The target is a beta-lactamase-inhibitor-like, PepSY-like domain-containing protein from Deminuibacter soli, and the sequence used may be just one domain of it. Its binding site lies mostly on beta strands, where aromatic and aliphatic side chains mix with charged and polar ones beside a short loop.

Target sequence: MTTAAFADGKVNAKALNHFKTNFKNAEGVEWKNNADYTRASFTWNNQHMEVFYDENGEILASSRAITLKELPINAQAKLDGKYSEYTATEAIELNSEKDGMSYYVSLVKDNTKLVLQIATDGSMSIFKKSHL

The starting binder was a 115-residue nanobody: QVQLQESGGGLVQPGGSLRLSCAASGSIPVNAVLGWYRQPPGKQREWVATIIPLFGKSYADSVKGRFAISRDNAKNTVYLQMNDLKPEDTAVYYCNAEYGSDDSWGQGTQVTVSS

The two are predicted to dock like this:
């Protein structure tokens, strides 16, 4: 057993209060508290979400599992064209205080995996390319 | 499942520098929290530095201004640049990737700072 194990009741109270107010009916909530953040992992509106709180209960970052239909339209069209031979395995909307909002789509073809970064205006760049 | 391997540790004199690398052999999820921890001799593992998605960097007070965490997503690698090293920085350094309720940890790399 590590000494980093969390005791009951150690979830940041300000984060818990914000969560209860803003994510009503969240399901399967799991909390993890580290030195510099408190993370909630949960399902809300049938989508997996993670929210990271600072010590004051303010959101540092959040992620939401999304479908391809939630991407900007021109990004959807480019996926259907240029990347038509790839299979999308995951799409994530990521929002942070420091970096703003962007989308990340994981694509697989044969032994190649691409992760595309997609801006809110639909422009794309390769975030990561790897071989499986 | 992500497998992590640290490198770059060694023996260094006080005031010296080292750069630790953490290579991942699997796909690190985009929304993973990446971090460095250390375990000094005879002490519990302690937090050193964290990146929350994607570039939110934080540091323990004892290393602030001397250490810098970074990530190179194309190389699937996390770094810890350690400058102005002190004897109290002697520890095994561990890389961590956290996603959801799961963690991946490396096996650690020894850093020894001694005169």
């Amino acid at each position: 057993m590590t000494t980093a194990a969390f005791a009951d009741g150690k979830v940041n109270a300000k984060a818990l209060n914000h969560f209860k107010t803003n994510f009503k009916n969240a399901e399967g909530v799991e909390w993890k508290n580290n030195a510099d953040y408190t993370r909630a992992s949960f399902t809300w509106n049938n989508q997996h979400m993670e929210v990271f709180y600072d010590e004051n209960g303010e959101i540092l970052a959040s992620s939401r599992a999304i479908t391809l239909k939630e991407l900007p339209i021109n990004a959807q069209a480019k996926l259907d064209g240029k990347y038509s031979e790839y299979t999308a395995t995951e799409a994530i909307e990521l929002n942070s205080e420091k970096d703003g909002m962007s989308y990340y789509v994981s694509l697989v073809k044969d032994n190649t995996k691409l992760v595309l970064q997609i801006a809110t205006d639909g422009s794309m760049s390769i975030f990561k390319k790897s071989h499986l | 499942q992500v497998q992590l391997q640290e490198s770059g540790g060694g023996l260094v004199q006080p005031g010296g520098s080292l750069r630790l690398s953490c290579a991942a052999s699997g796909s690190i999820p985009v929304n993973a929290v990446l971090g460095w921890y250390r375990q000094p001799p005879g002490k519990q593992r302690e937090w050193v530095a964290t990146i929350i998605p994607l570039f939110g960097k934080s540091y323990a007070d004892s290393v602030k201004g001397r250490f810098a965490i970074s990530r190179d997503n194309a190389k699937n690698t996390v770094y810890l640049q350690m400058n102005d090293l002190k004897p109290e920085d002697t520890a095994v350094y561990y890389c961590n990737a956290e996603y959801g309720s799961d963690d991946s940890w490396g096996q650690g790399t020894q850093v020894t700072v001694s005169s």

Residues are numbered sequentially along each chain, not by an antibody scheme. Every structure and outcome here is a computational prediction, not an assay result. Each round changed the best design so far and was compared with it.

## Round 1: N31→F

N31, in the binder's CDR1, hydrogen-bonded to and rested against target S63. The N31→F variant's predicted grip was much looser than before. No reliable pose emerged, but a bulky ring may have been a poor substitute for a small polar amide. N31 stayed.

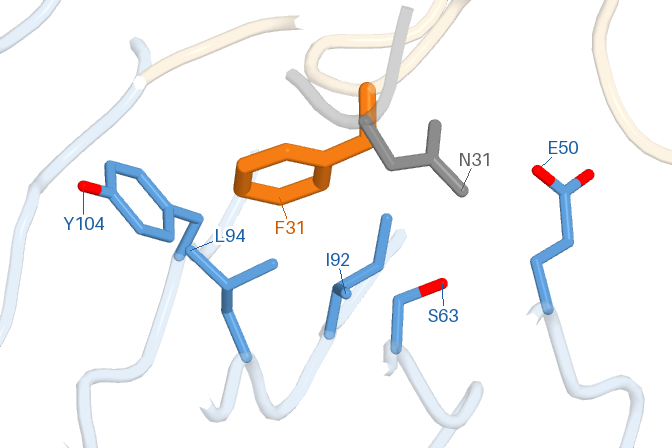
N31→F near target S63, I92 and L94, with the old side chain gray, the new one orange and target residues blue. Throughout, dashed lines are the polar contacts of just the one model drawn; the text follows the consensus of the predictions, so the two can differ.

## Round 2: N31→D

The same S63 partner became aspartate, similar in shape but negatively charged. Introducing N31→D brought a decline in predicted binding, and it was dropped. The pose was again uncertain, though a charge near target E50 and the greasy I92 and L94 could be costly.

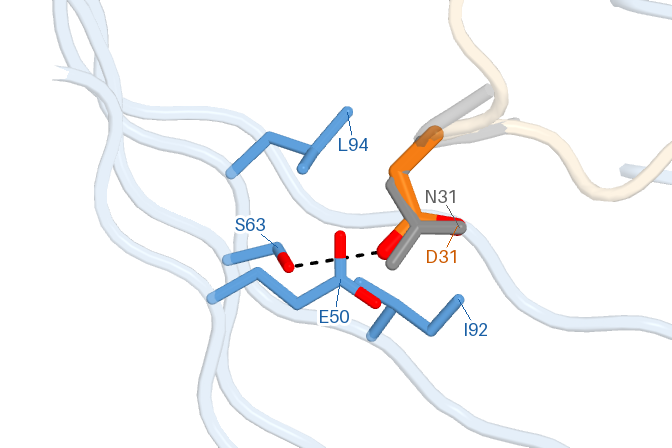
N31→D near target E50, S63, I92 and L94.

## Round 3: L54→A and G100→M

L54 in CDR2 nestled against target L94, Y104 and F127, while the backbone of G100 in CDR3 hydrogen-bonded to target R39 and E50. Together, L54→A and G100→M weakened predicted binding and were discarded. There was no dependable pose. Trimming leucine plausibly gave up hydrophobic contact, but the two effects could not be separated.

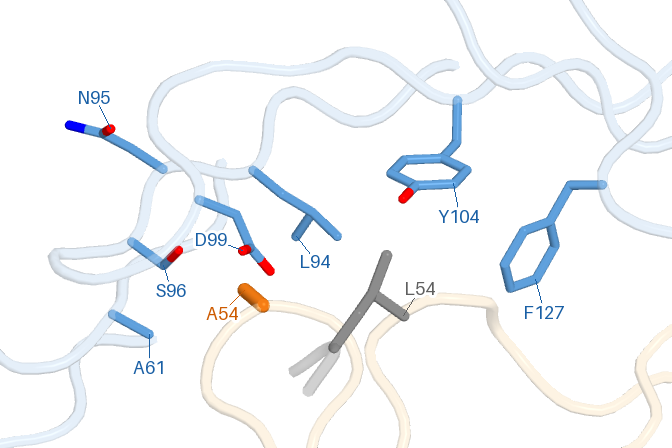
L54→A near target L94, Y104 and F127.

## Round 4: V30→I

V30 in CDR1 leaned on target Y104. With V30→I, predicted affinity fell, so valine stayed. The model found no convincing pose, leaving the cost of this small addition unexplained.

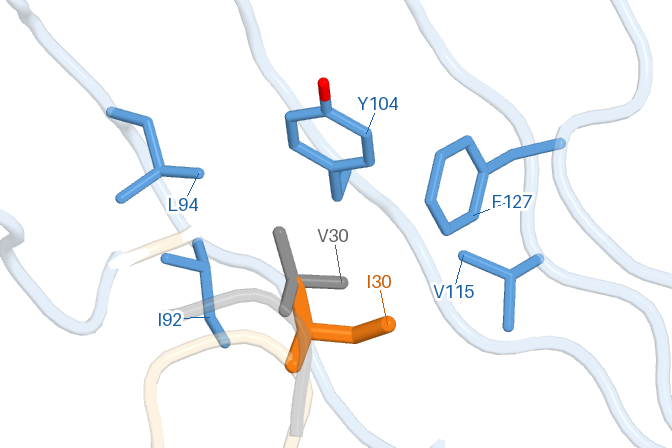
V30→I near target L94, Y104 and F127.

## Round 5: G56→T

G56 in CDR2 only grazed target K98. The G56→T variant's modelled grip was tighter than before, and it was carried forward. Threonine merely brushed target S96 and K98, so contacts hardly explain the gain. It may have steadied the loop, being less flexible than glycine.

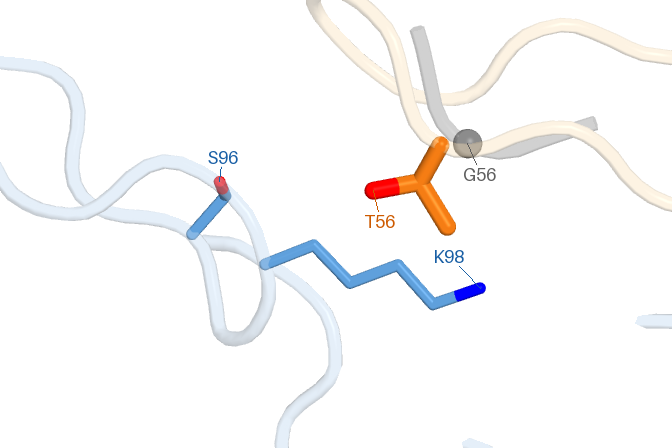
G56→T near target S96 and K98.

## Round 6: S27→G

S27 in CDR1 hydrogen-bonded to target K113. Introducing S27→G produced no real shift in predicted binding, and serine stayed. Glycine made no lasting contact, suggesting that the bond had contributed little.

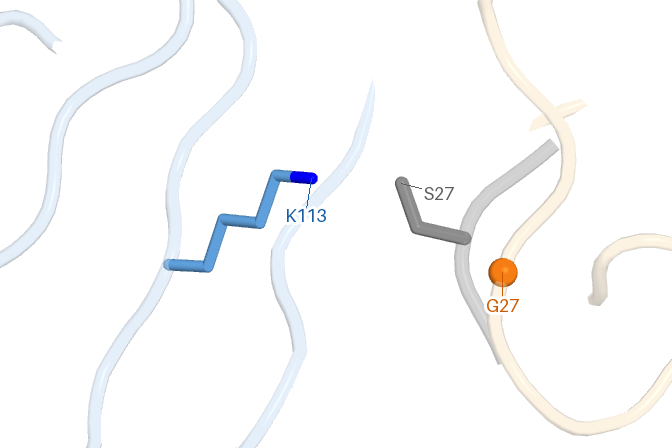
S27→G near target K113.

## Round 7: I52→R

The binder's I52, in CDR2, sat against the target's Y37 and F52 rings. I52→R greatly weakened predicted binding and was rejected.

Arginine formed a salt bridge with target D36 and still touched Y37, but lost F52. Among other shifts, binder L54 left target F127. The salt bridge apparently could not make up for disturbing this hydrophobic packing.

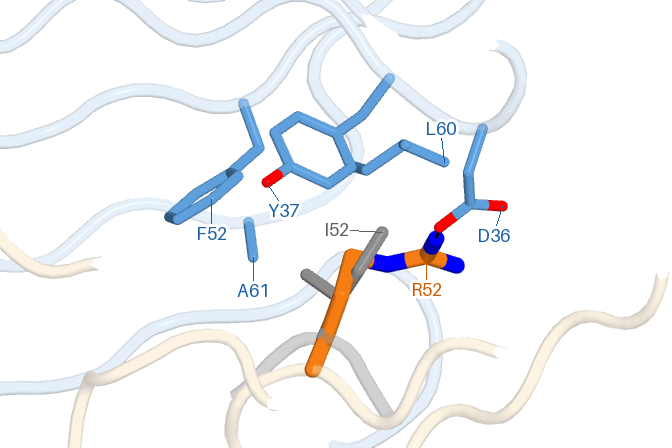
I52→R near target D36, Y37 and F52.

## Round 8: T50→R

T50 in CDR2 hydrogen-bonded to D36 in the target's loop. With T50→R, computed affinity rose, and the change was kept.

Arginine formed a salt bridge with D36 and lay along target N34, D36 and Y37, although binder E98 lost its salt bridge to target R39. From this position, arginine could probably serve the acidic loop without sacrificing a hydrophobic contact.

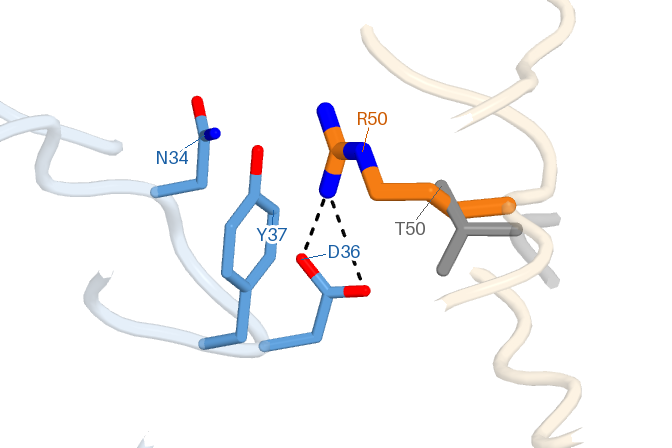
T50→R near target N34, D36 and Y37.

## Round 9: G100→F

G100 now hydrogen-bonded to target R39 through its backbone. The G100→F variant's predicted grip was about as tight as before, so glycine stayed. Phenylalanine kept that bond and added packing on target H48 and E50. There seemed to be room for a ring, but little reward on this polar surface.

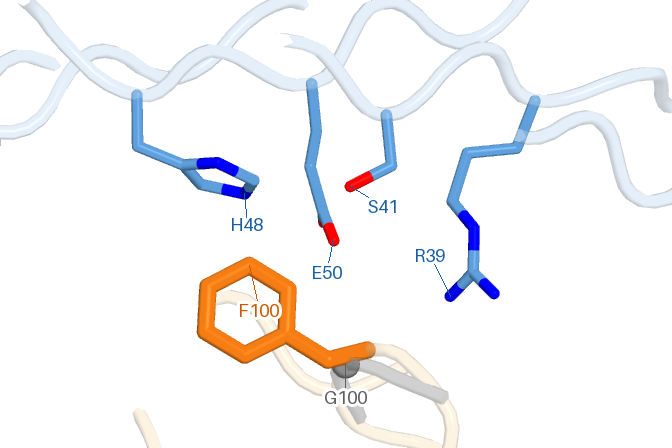
G100→F near target R39, H48 and E50.

## Round 10: R50→K

Binder R50 covered target N34, D36 and Y37 and paired with the charge on D36. Introducing R50→K brought a steep decline in predicted binding, so arginine stayed.

Lysine retained the salt bridge and Y37 contact and hydrogen-bonded to N34, but no longer packed against N34 or D36. Charge alone was evidently not enough, and arginine's broad, flat end may have fitted the loop better.

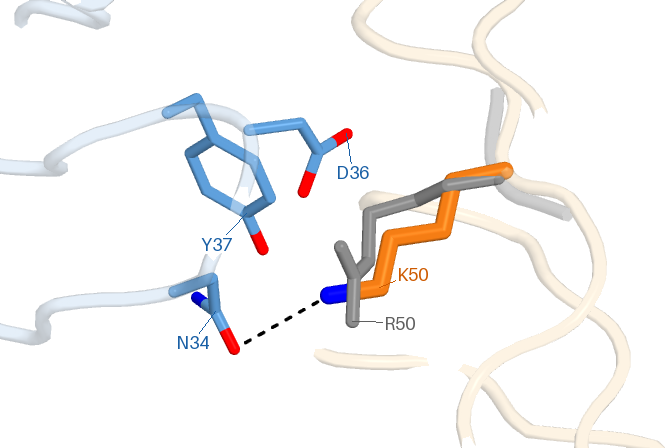
R50→K near target N34, D36 and Y37.

## Round 11: R50→H and Y99→R

R50 still lay along the target's loop, while Y99 in CDR3 barely reached target R39. R50→H with Y99→R improved predicted binding, and both were carried forward.

Histidine packed on target N34, D36 and Y37, with a hydrogen bond to D36 replacing the salt bridge. R99 formed a new salt bridge with target E90. Neither change can take sole credit, but histidine's fit supported the idea that position 50 suits a flat, polar group.

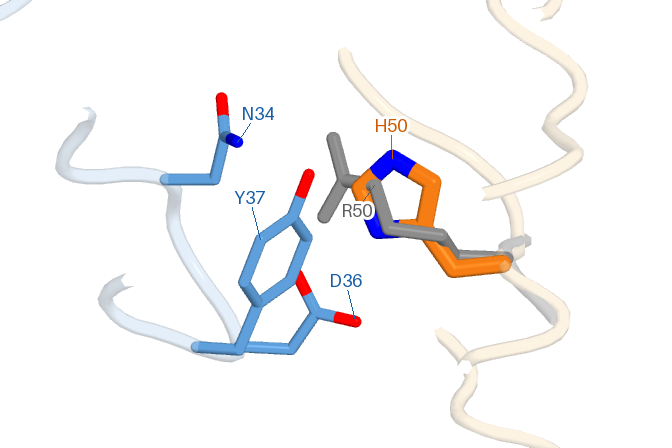
R50→H near target N34, D36 and Y37.

## Round 12: V30→P and P53→F

V30 touched target Y104, and P53 in CDR2 touched target F52. With V30→P and P53→F, predicted affinity stayed about where it was, and neither was kept.

P30 met target Y104 and F127, while F53 spread across target F52, A61, S62, S63 and L94. Binder S27 and I28, however, lost their bonds to target K113 and K128. Gains and losses may have cancelled.

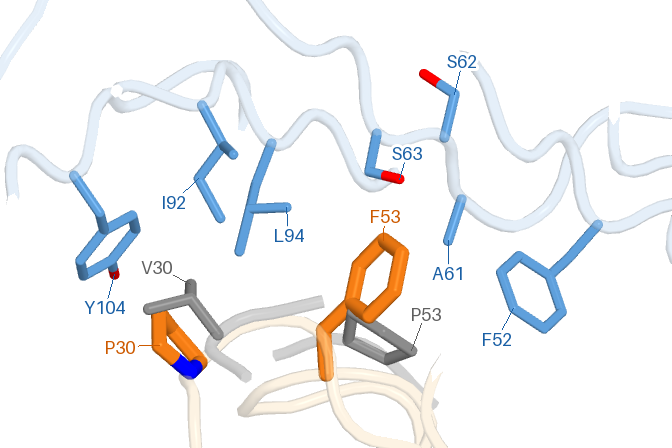
V30→P and P53→F near target F52, S63, L94 and Y104.

## Round 13: N31→F

In the current design, N31 still hydrogen-bonded to target S63. The N31→F variant's predicted grip was looser than before, and asparagine stayed.

This time there was a pose to inspect. The ring packed on target I92, L94 and Y104 but lost S63, and binder V30 moved from Y104 to target V115 and F127. The ring may have displaced its neighbour from a useful spot.

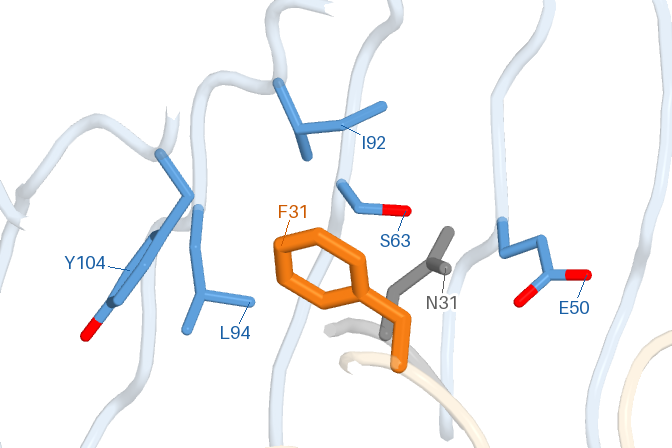
N31→F near target S63, I92, L94 and Y104.

## Round 14: H50→R, P53→F and D102→Y

H50 lay against target N34, D36 and Y37, P53 touched target F52, and D102 in CDR3 had no stable partner. Introducing H50→R, P53→F and D102→Y gave an improvement in predicted binding, and all three were kept.

R50 restored the D36 salt bridge, and F53 again spanned target F52, A61, S62, S63 and L94. Binder V30 gained target L94 and F127, and S27 switched from target K113 to K128. Y102 made no persistent contact. Fuller packing alongside the salt bridge is a plausible explanation, though no change was isolated.

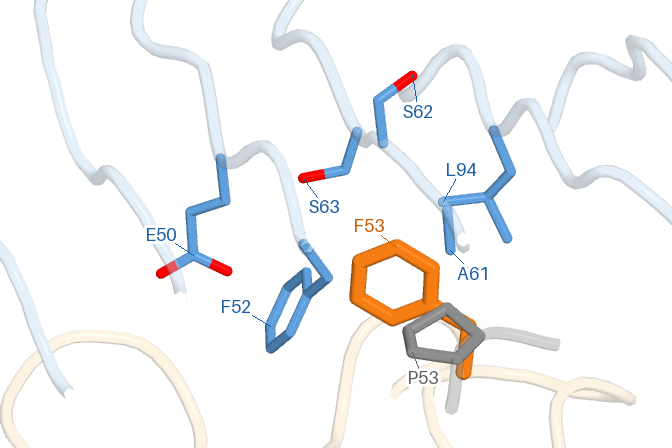
P53→F near target F52, A61, S62, S63 and L94.

## Round 15: S27→G

S27 now hydrogen-bonded to target K128. S27→G had no clear effect on predicted binding, so serine stayed. Glycine only skimmed K128, and once again the serine's bond looked dispensable.

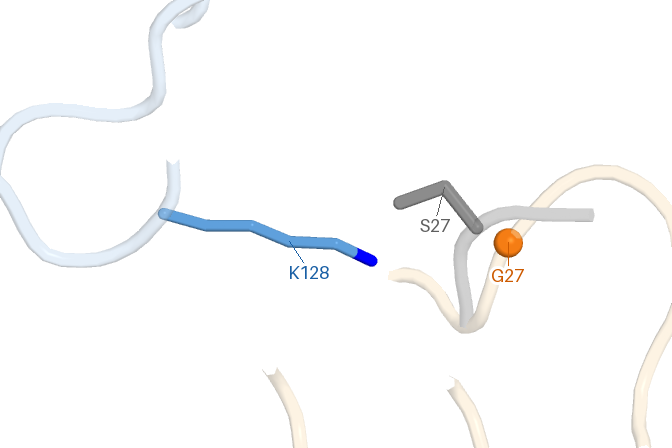
S27→G near target K128.

## Round 16: F55→V

F55 in CDR2 rested on target D99. With F55→V, computed affinity was essentially unchanged, and phenylalanine stayed. Valine touched D99 too, suggesting that this contact did not need a ring.

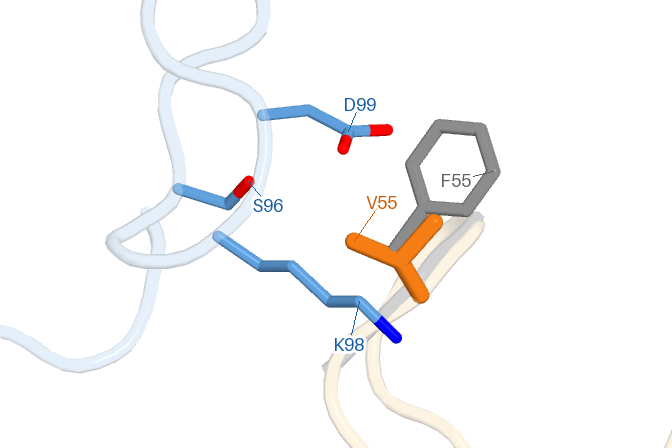
F55→V near target S96, K98 and D99.

## Round 17: N31→L and R99→Y

N31 now lay against target I92, and binder R99 formed its salt bridge with target E90. The variant with N31→L and R99→Y had a looser predicted grip, and both changes were dropped.

L31 touched target S63 and I92, but Y99 scarcely reached E90 and binder V30 lost target L94. Either the missing salt bridge or the disturbed CDR1 packing could account for the decline.

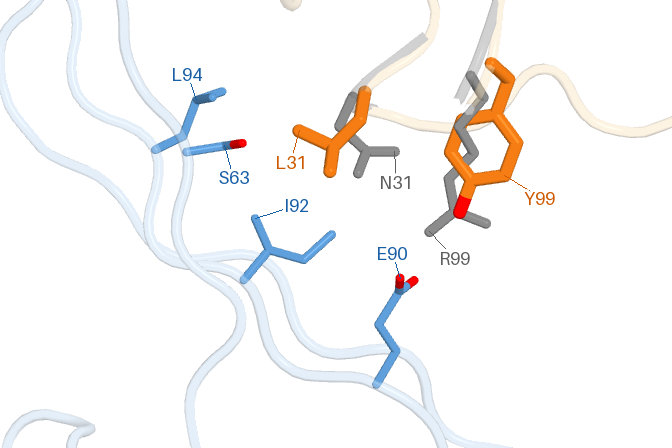
N31→L and R99→Y near target S63, E90, I92 and L94.

## The best design and what the target wants

The best design overall came from round 14 and carried T50→R, P53→F, G56→T, Y99→R and D102→Y. It was predicted to bind far better than the start, with a confidently modelled interface.

Its sequence: QVQLQESGGGLVQPGGSLRLSCAASGSIPVNAVLGWYRQPPGKQREWVARIIFLFTKSYADSVKGRFAISRDNAKNTVYLQMNDLKPEDTAVYYCNAERGSYDSWGQGTQVTVSS

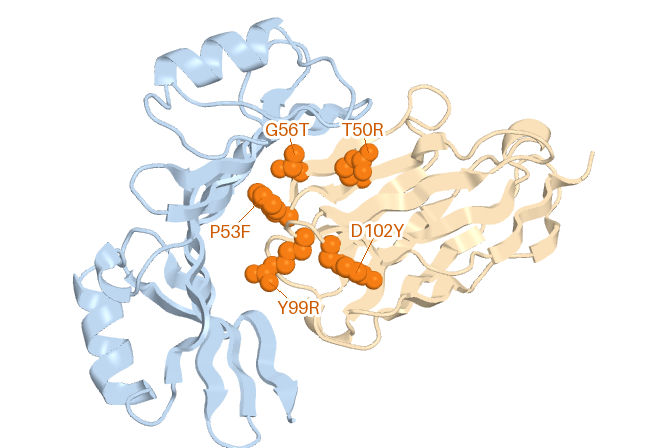
The final complex, with the target pale blue, the binder pale orange and side chains that differ from the start as orange spheres.

The predictions favor a hydrophobic centre, with binder V30, V33, I52, F53 and L54 covering target F52, L94, Y104 and F127. Position 52 preferred isoleucine to arginine, and position 30 preferred valine to isoleucine. Phenylalanine at 53 made broad contact, though it only appeared alongside other changes.

Around that centre, they favor a flat, polar side chain at binder position 50 against target N34, D36 and Y37, with arginine best supported. Binder W47 and S58 also held that loop. In CDR3, E98 paired with target K32 and R99 with target E90, although arginine at 99 was never tested alone. Threonine at 56 helped despite little contact, while binder positions 27, 55 and 100 tolerated the single changes tried.

The predictions argue against lysine at 50, a positive charge at 52, and replacing asparagine at 31, where every variant fared worse. They also suggest caution about shrinking L54. An added contact or salt bridge was no guarantee of better predicted binding, especially when existing packing gave way to it.